# Editing a nanobody against a DUF1907 protein

The target is a DUF1907 domain-containing protein from Strongyloidea, possibly just one domain of it: MGDLGVSAQPGPGEVVHIKCSQRIGKESFPQCIQESLARHYGQSCVSLAGIFALLRGNASVHIAPDFPDKSFRSREEFDQWLQIFNLSAPLICASVINSYDPGFGLRMHHTHCYSSHNDAGHFNNDITPETVEYEGWFTAAEKIYRID

The binder is a nanobody (VHH) of 125 residues, starting as: DVQLVESGGGLVQPGGSLRLSCAASGRTSSIDNMGWFRQAPGKEREFVVAISRGGITVDAVSLEGRFTISRDNAKNTVYLQINSLRPEDTAVYYCASAEEFVPIGVLTSSYYDYWGQGTLVTVSS

This is the structural model for those sequences.
Amino acid sequence: MGDLGVSAQPGPGEVVHIKCSQRIGKESFPQCIQESLARHYGQSCVSLAGIFALLRGNASVHIAPDFPDKSFRSREEFDQWLQIFNLSAPLICASVINSYDPGFGLRMHHTHCYSSHNDAGHFNNDITPETVEYEGWFTAAEKIYRID
Amino acid sequence: DVQLVESGGGLVQPGGSLRLSCAASGRTSSIDNMGWFRQAPGKEREFVVAISRGGITVDAVSLEGRFTISRDNAKNTVYLQINSLRPEDTAVYYCASAEEFVPIGVLTSSYYDYWGQGTLVTVSS
């Protein structure tokens, strides 16, 4: 972005339009983007926010079914409380992706999705790599990003 | 280590279509990112579209979807389909390649390691 070159840098508020079909690696769509940013920007904090659609395929999604009325005793008990669902396209997902956490406790990426069938949850990954289709629009931030 | 050769440029009428090709040779197995830029007289080189080996594409929203990239990995070739040509599309079109596909980084010419010599597209009424 702002630190990639002197004269060809995208400015704040520009929209990047991304399309892909078929997933070859194991990383989810937002994770691939995050890892690419991290590799390139190092300790320069670059953030993307955007919307992407899963146009074809299915996704693994998780929700917390309801708030527990007691504390969990272990990680295994917590994991069993979370429910994982298979949701069919189309899914609309809102995603925030960060290249680097300078100590603010940022999640490197997180994505919340909604289906036209009244299902919603946190996006894990598509589970149909050979047929999946994504289309997304992301706004890029400055090359240096600080939060007080 | 990588050579890129563009072809397919020429003179076209407004509203027409044109298909450019870019063949890569040399150490092509390391190329993940291939893309197209263009440069009109007196202007800076601007991003048009890019594609990864896996088929992820990024394009410039300002170009209104008139530019479509495709890739044949077996032939190490990318194609640029330009539709609904306008006089402002007159430019030298450059093919470029890089080892990594970084969805935001592909917009910037400094991300690309190798460049072709360009092919001229002229749109005249």

The target site spans strand residues V16 to C20, L48 and A140, helix residues from C32 to Y41, and loop residues including E14, V15, Q22 and I24. Numbering runs sequentially along each chain, with no antibody scheme, and every edit is to the binder.

All structures and binding effects here are predicted by computation, not measured in a laboratory.

## I56V, S110L and Y111S

Q: The starting design has no reliable pose, so its contacts are unknown. Does shortening I56 in CDR2, with S110L and Y111S in CDR3, damage predicted binding?

A: It does; binding suffers. The variant also lacks a reliable pose, so contacts cannot explain why.

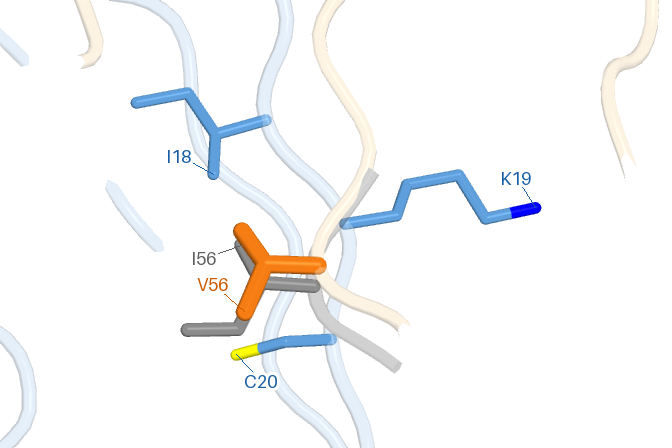
I56V near target I18, K19 and C20, with the old side chain gray, the new one orange and target residues blue. The close-ups each come from a single predicted structure, whose polar contacts are dashed; the text counts only contacts that most of the models share.

## G55D, P103L and G105W

Q: G55 in CDR2 gains a charge, while P103 and G105 in CDR3 gain bulk. Does this improve modelled recognition of the target?

A: No, recognition worsens, and the pose remains uncertain. Replacing glycine and proline can reshape a loop, but no single edit can be blamed.

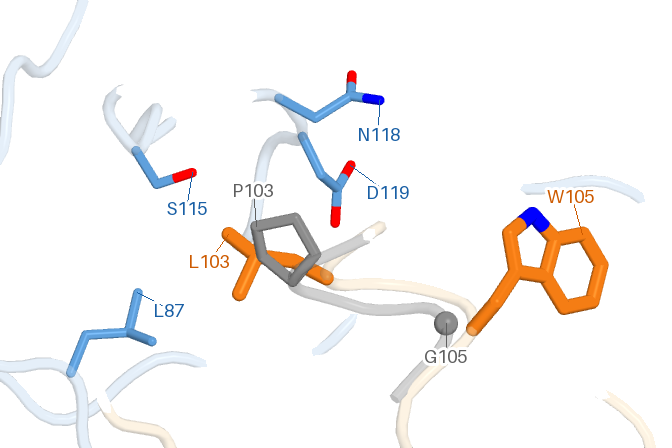
P103L and G105W with target L87, S115, N118 and D119, the old binder laid onto the new pose.

## I104L, L107Q and S110N

Q: In CDR3, I104 changes its branching, L107 turns polar and S110 becomes an amide. Is this predicted to be a better binder, a worse one or equivalent?

A: A worse one, with no dependable contacts to account for it.

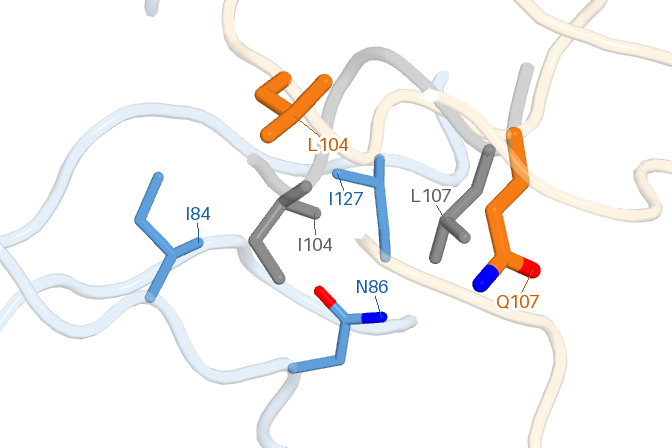
I104L and L107Q with target I84, N86 and I127, the old binder laid onto the new pose.

## I56E, T57E and S110L

Q: Two neighbouring CDR2 residues become acidic, and S110 in CDR3 becomes leucine. Is this variant expected to bind worse?

A: Yes, worse. Adjacent negative charges can be costly to bury, but without a settled pose that is conjecture.

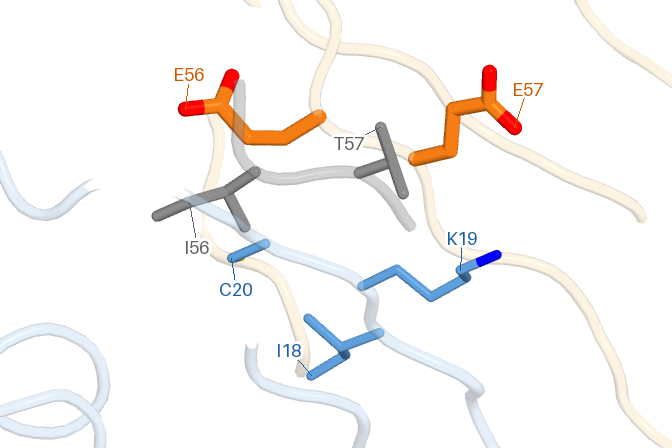
I56E and T57E near target I18, K19 and C20.

## S110V

Q: A lone CDR3 edit trades a hydroxyl for a branched, nonpolar side chain. Which is predicted to bind more strongly, this variant or the start?

A: The start, which remains the best design so far. Neither docks convincingly, so the cause is unclear.

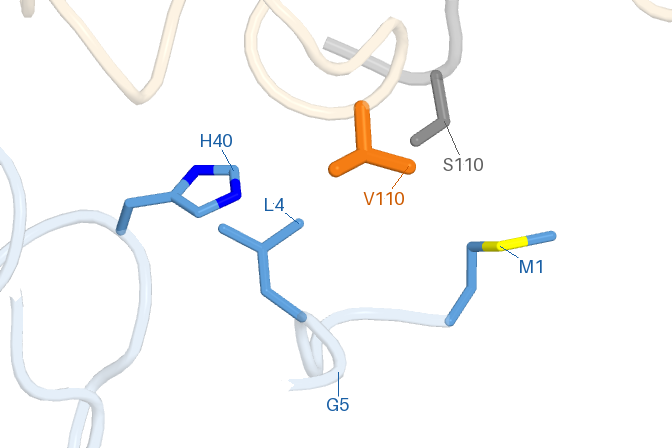
S110V with target M1, L4, G5 and H40.

## G55M, G105V and T108S

Q: Glycines in CDR2 and CDR3 gain nonpolar side chains, and T108 in CDR3 loses a methyl group. Does this harm computed binding?

A: It doesn't; binding improves greatly, and a credible pose appears. M55 rests against the target's I24, V105 meets its H40 and Y41, and S108 makes no consistent contact. Covering nonpolar surface in two places may anchor the binder, though no edit can take sole credit. All three are carried forward.

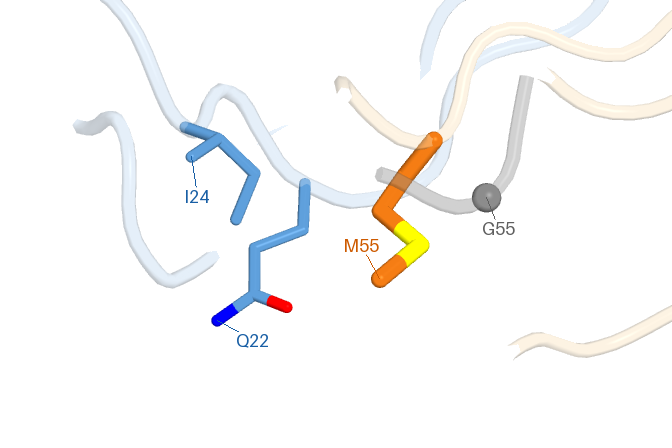
G55M beside target Q22 and I24.

## L107R

Q: L107 in CDR3 only grazes the target's E14. Does arginine there improve predicted recognition?

A: Yes, recognition improves. R107 lies against E14, forms a salt bridge with it and hydrogen-bonds to the backbone of target V15. A long, positive side chain appears to suit this acidic spot better than leucine. That seems to outweigh the contacts lost elsewhere, between V102 and target S36 and L37, and between P103 and target I33. R107 stays.

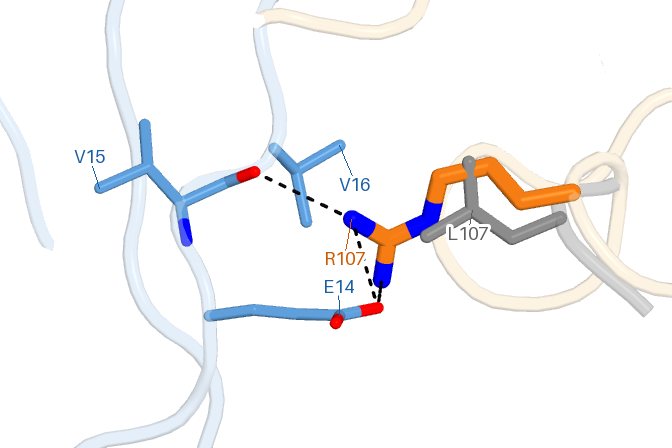
L107R with target E14, V15 and V16.

## S52N

Q: S52 in CDR2 has no consistent contact with the target. With asparagine there, is the modelled binder better, worse or equivalent?

A: Far worse, and the pose becomes unreliable. No lost contact at this position explains it. The larger side chain may disturb the loop in its present surroundings.

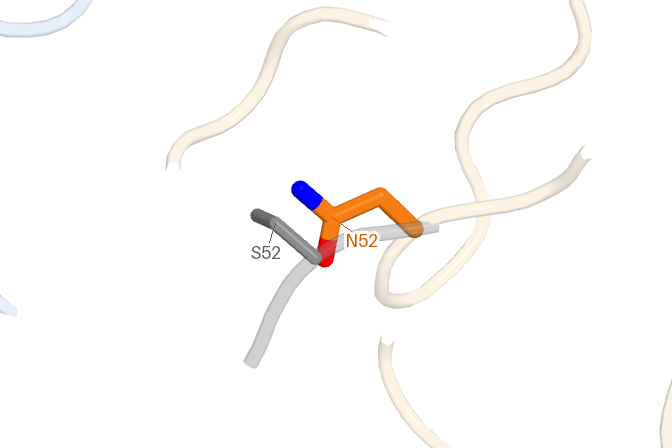
S52N, with no target residue close enough to be drawn.

## D59N, V102Q and V105T

Q: D59 in CDR2 lies against the target's H17, hydrogen-bonding to it both backbone to backbone and through a side chain. In CDR3, V102 touches target H40, and V105 now only brushes H40 and Y41. Are D59N, V102Q and V105T expected to weaken binding?

A: Yes, greatly. N59 keeps the backbone bond and touches target H17 and K19, but loses the side-chain bond. Q102 reaches target S36, L37 and H40, while T105 and the binder's E100 also meet H40. These added contacts do not rescue the variant. The missing bond, or polar groups replacing valines, may be the cost.

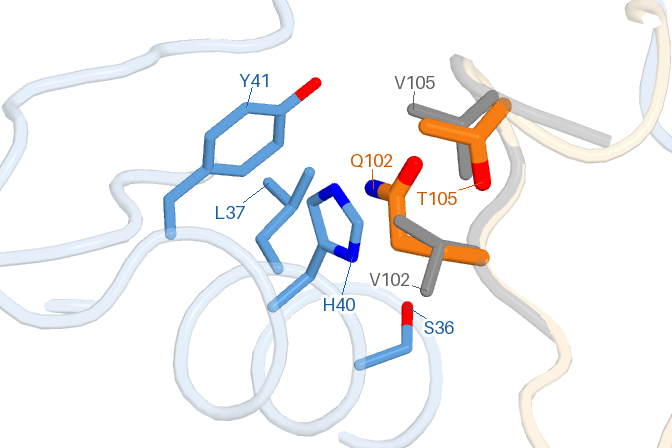
V102Q and V105T with target S36, L37, H40 and Y41.

## G54P, V58T and D59I

Q: In CDR2, G54 skims the target's C20, Q22 and I24, V58 sits on its V16, and D59 bonds to its H17. Is G54P with V58T and D59I predicted to outrank the best design so far?

A: No, it binds far more weakly and has no trustworthy pose. Proline restricts the backbone, threonine adds polarity at a nonpolar contact, and isoleucine's side chain cannot hydrogen-bond. Any of these could be responsible.

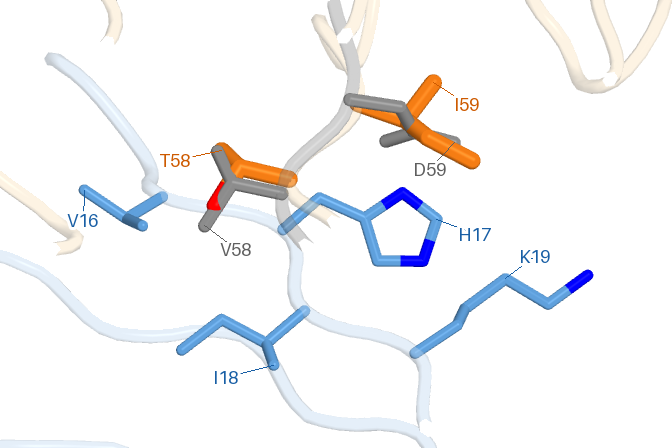
V58T and D59I with target V16, H17, I18 and K19.

## M55R, I56Q and V102L

Q: M55 and I56 in CDR2 cover the target's I24 and C20, and V102 in CDR3 touches its H40. Do M55R, I56Q and V102L damage predicted binding?

A: They do, severely, and no reliable pose remains. Charged and polar groups probably fit poorly against I24 and C20, although the larger L102 may contribute.

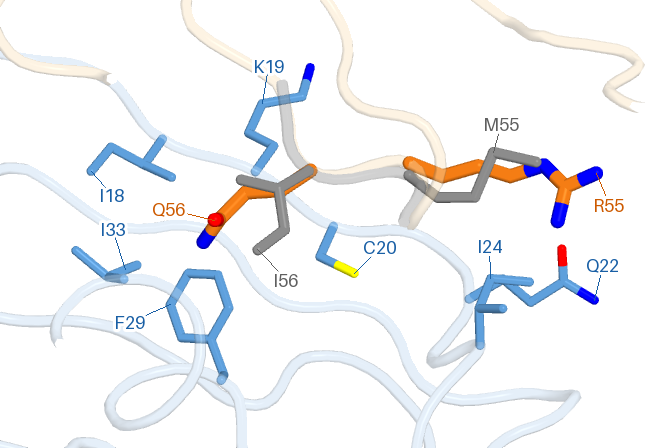
I56Q and M55R with target residues including C20, Q22 and I24, the variant laid onto the earlier design's pose.

## N33G, S52N and I104T

Q: N33 in CDR1 and S52 in CDR2 make no lasting target contact, while I104 in CDR3 nestles among the target's L37, Y41, L48 and A140. Do N33G, S52N and I104T improve computed recognition?

A: Yes, recognition improves, and all three are kept. T104 still touches L48 and now hydrogen-bonds to Y41, which may repay the lost nonpolar contact. G33 and N52 make no steady contact. S52N alone was very harmful, so its effect depends on context. Perhaps G33 makes room for it, but no variant tests that separately.

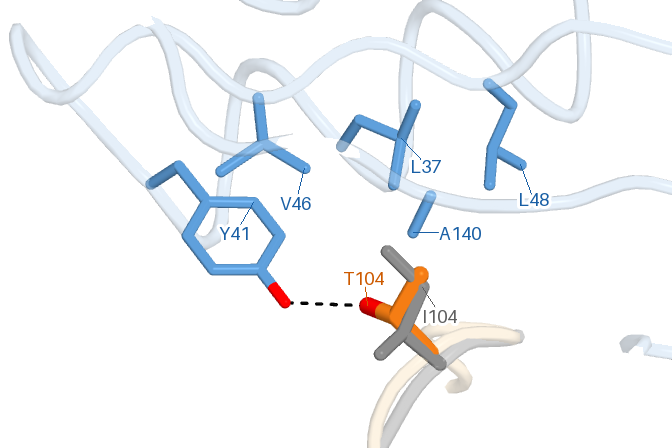
I104T with target L37, Y41, V46, L48 and A140.

## M55F, V102W and V105T

Q: M55 in CDR2 now touches the target's Q22 and I24. In CDR3, V102 meets target H40, and V105 grazes H40 and Y41. With M55F, V102W and V105T, is the predicted binder better, worse or equivalent?

A: Far worse, with no dependable pose. Rigid rings may not fit where methionine and valine do, though V105T also appeared in an earlier losing variant.

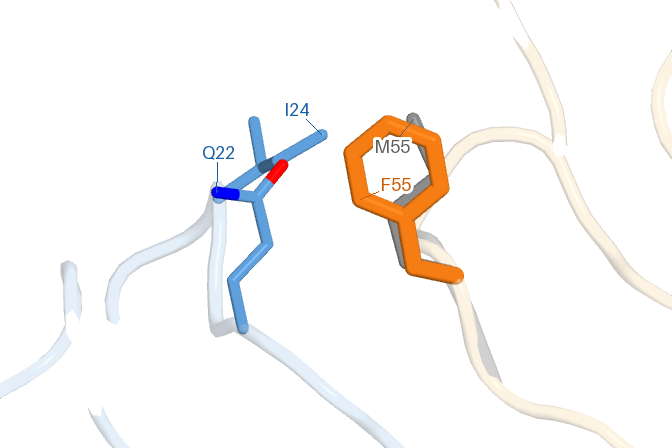
M55F beside target Q22 and I24.

## D59S, V102P and T104G

Q: D59 in CDR2 bonds to the target's H17. In CDR3, V102 touches target H40, and T104 engages Y41 and L48. Are D59S, V102P and T104G expected to make binding worse?

A: Yes, far worse, and the pose is again uncertain. Glycine removes the hydroxyl that can bond to Y41, serine may be too short for H17, and proline may bend CDR3.

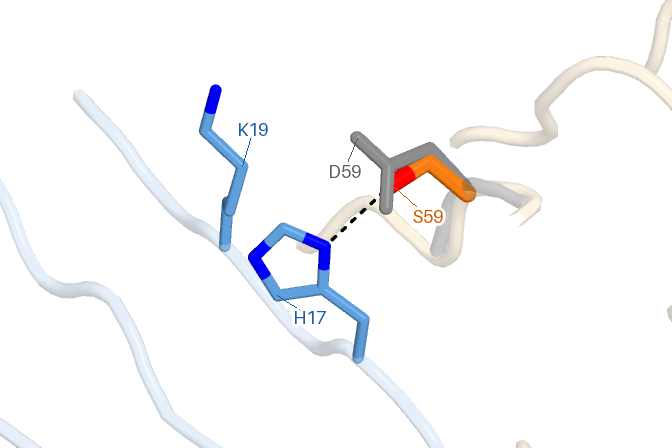
D59S near target H17 and K19.

## I56A, V58P and D59H

Q: In CDR2, I56 contacts the target's C20 and C32, V58 its V16, and D59 its H17. After I56A, V58P and D59H, which is predicted to bind more strongly, the variant or the best design so far?

A: The best design so far, by a wide margin. The variant finds no convincing pose. Alanine offers less nonpolar surface, and proline may distort the stretch that pairs with the target's strand.

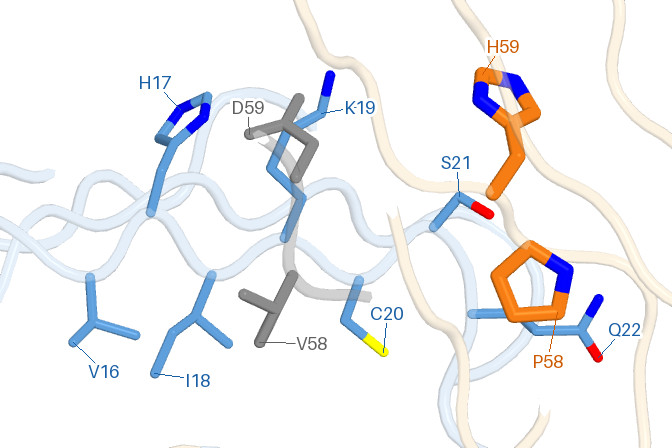
D59H and V58P with target V16 through Q22, the variant laid onto the earlier design's pose.

## I56Y, D59R and P103I

Q: In CDR2, I56 contacts the target's C20 and C32, and D59 its H17. P103 in CDR3 rests on target I18. Do I56Y, D59R and P103I damage modelled binding?

A: They don't; binding is about the same, and the edits are not adopted. Y56 spreads across target I18, C20, F29 and C32, and I103 reaches V16, I33 and L48. R59 keeps the hydrogen bonding to H17 but brings its positive charge near target K19.

Elsewhere, the binder's V58 gains contact with target I18, E100 forms a salt bridge with target R39, and the F101 backbone bonds to target S36. Meanwhile M55 loses contact with target Q22, V61 with H17, and R107 its packing against E14. Gains and losses plausibly cancel.

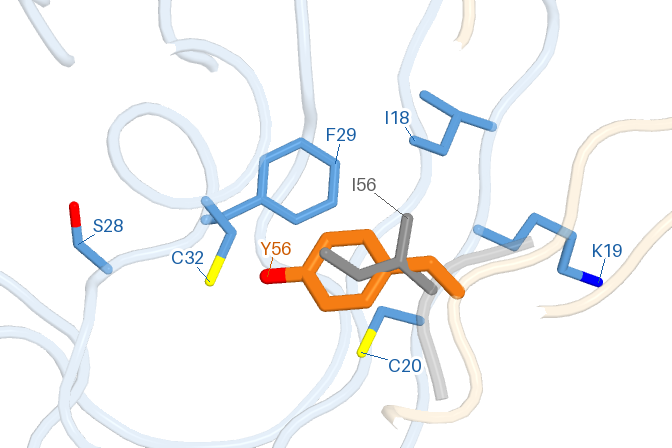
I56Y with target I18, K19, C20, S28, F29 and C32.

## What this target wants from a binder

The best design overall carries N33G, S52N, G55M, I104T, G105V, L107R and T108S. It has a confidently modelled interface and is predicted to bind far better than the start: DVQLVESGGGLVQPGGSLRLSCAASGRTSSIDGMGWFRQAPGKEREFVVAINRGMITVDAVSLEGRFTISRDNAKNTVYLQINSLRPEDTAVYYCASAEEFVPTVVRSSSYYDYWGQGTLVTVSS

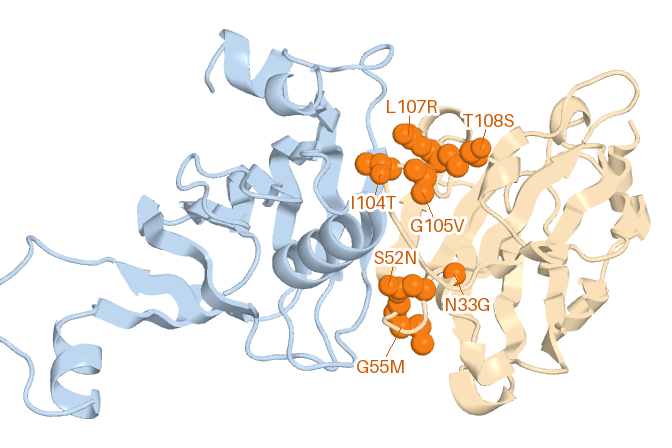
The final complex, with the target pale blue, the binder pale orange and side chains that differ from the start as orange spheres.

The predictions favor a CDR2 that runs along the target's strand, with the backbones of T57 and D59 bonding to target K19 and H17. Around it they favor nonpolar side chains: M55 on target Q22 and I24, I56 on C20 and C32, V58 on V16, and framework V61 on H17. Position 59 seems best served by a side chain that hydrogen-bonds to H17, as aspartate does.

In CDR3, they favor compact V102 against target H40, nonpolar P103 on I18, and a small hydroxyl-bearing residue at 104 to bond with Y41 beside L48. The best-isolated gain is R107, whose positive charge pairs with target E14.

They disfavor S52N on its own. With less certainty, because the edits came in groups, they also disfavor charged or polar replacements at 55 and 56, prolines at 54 and 58, replacing V102, and threonine at 105.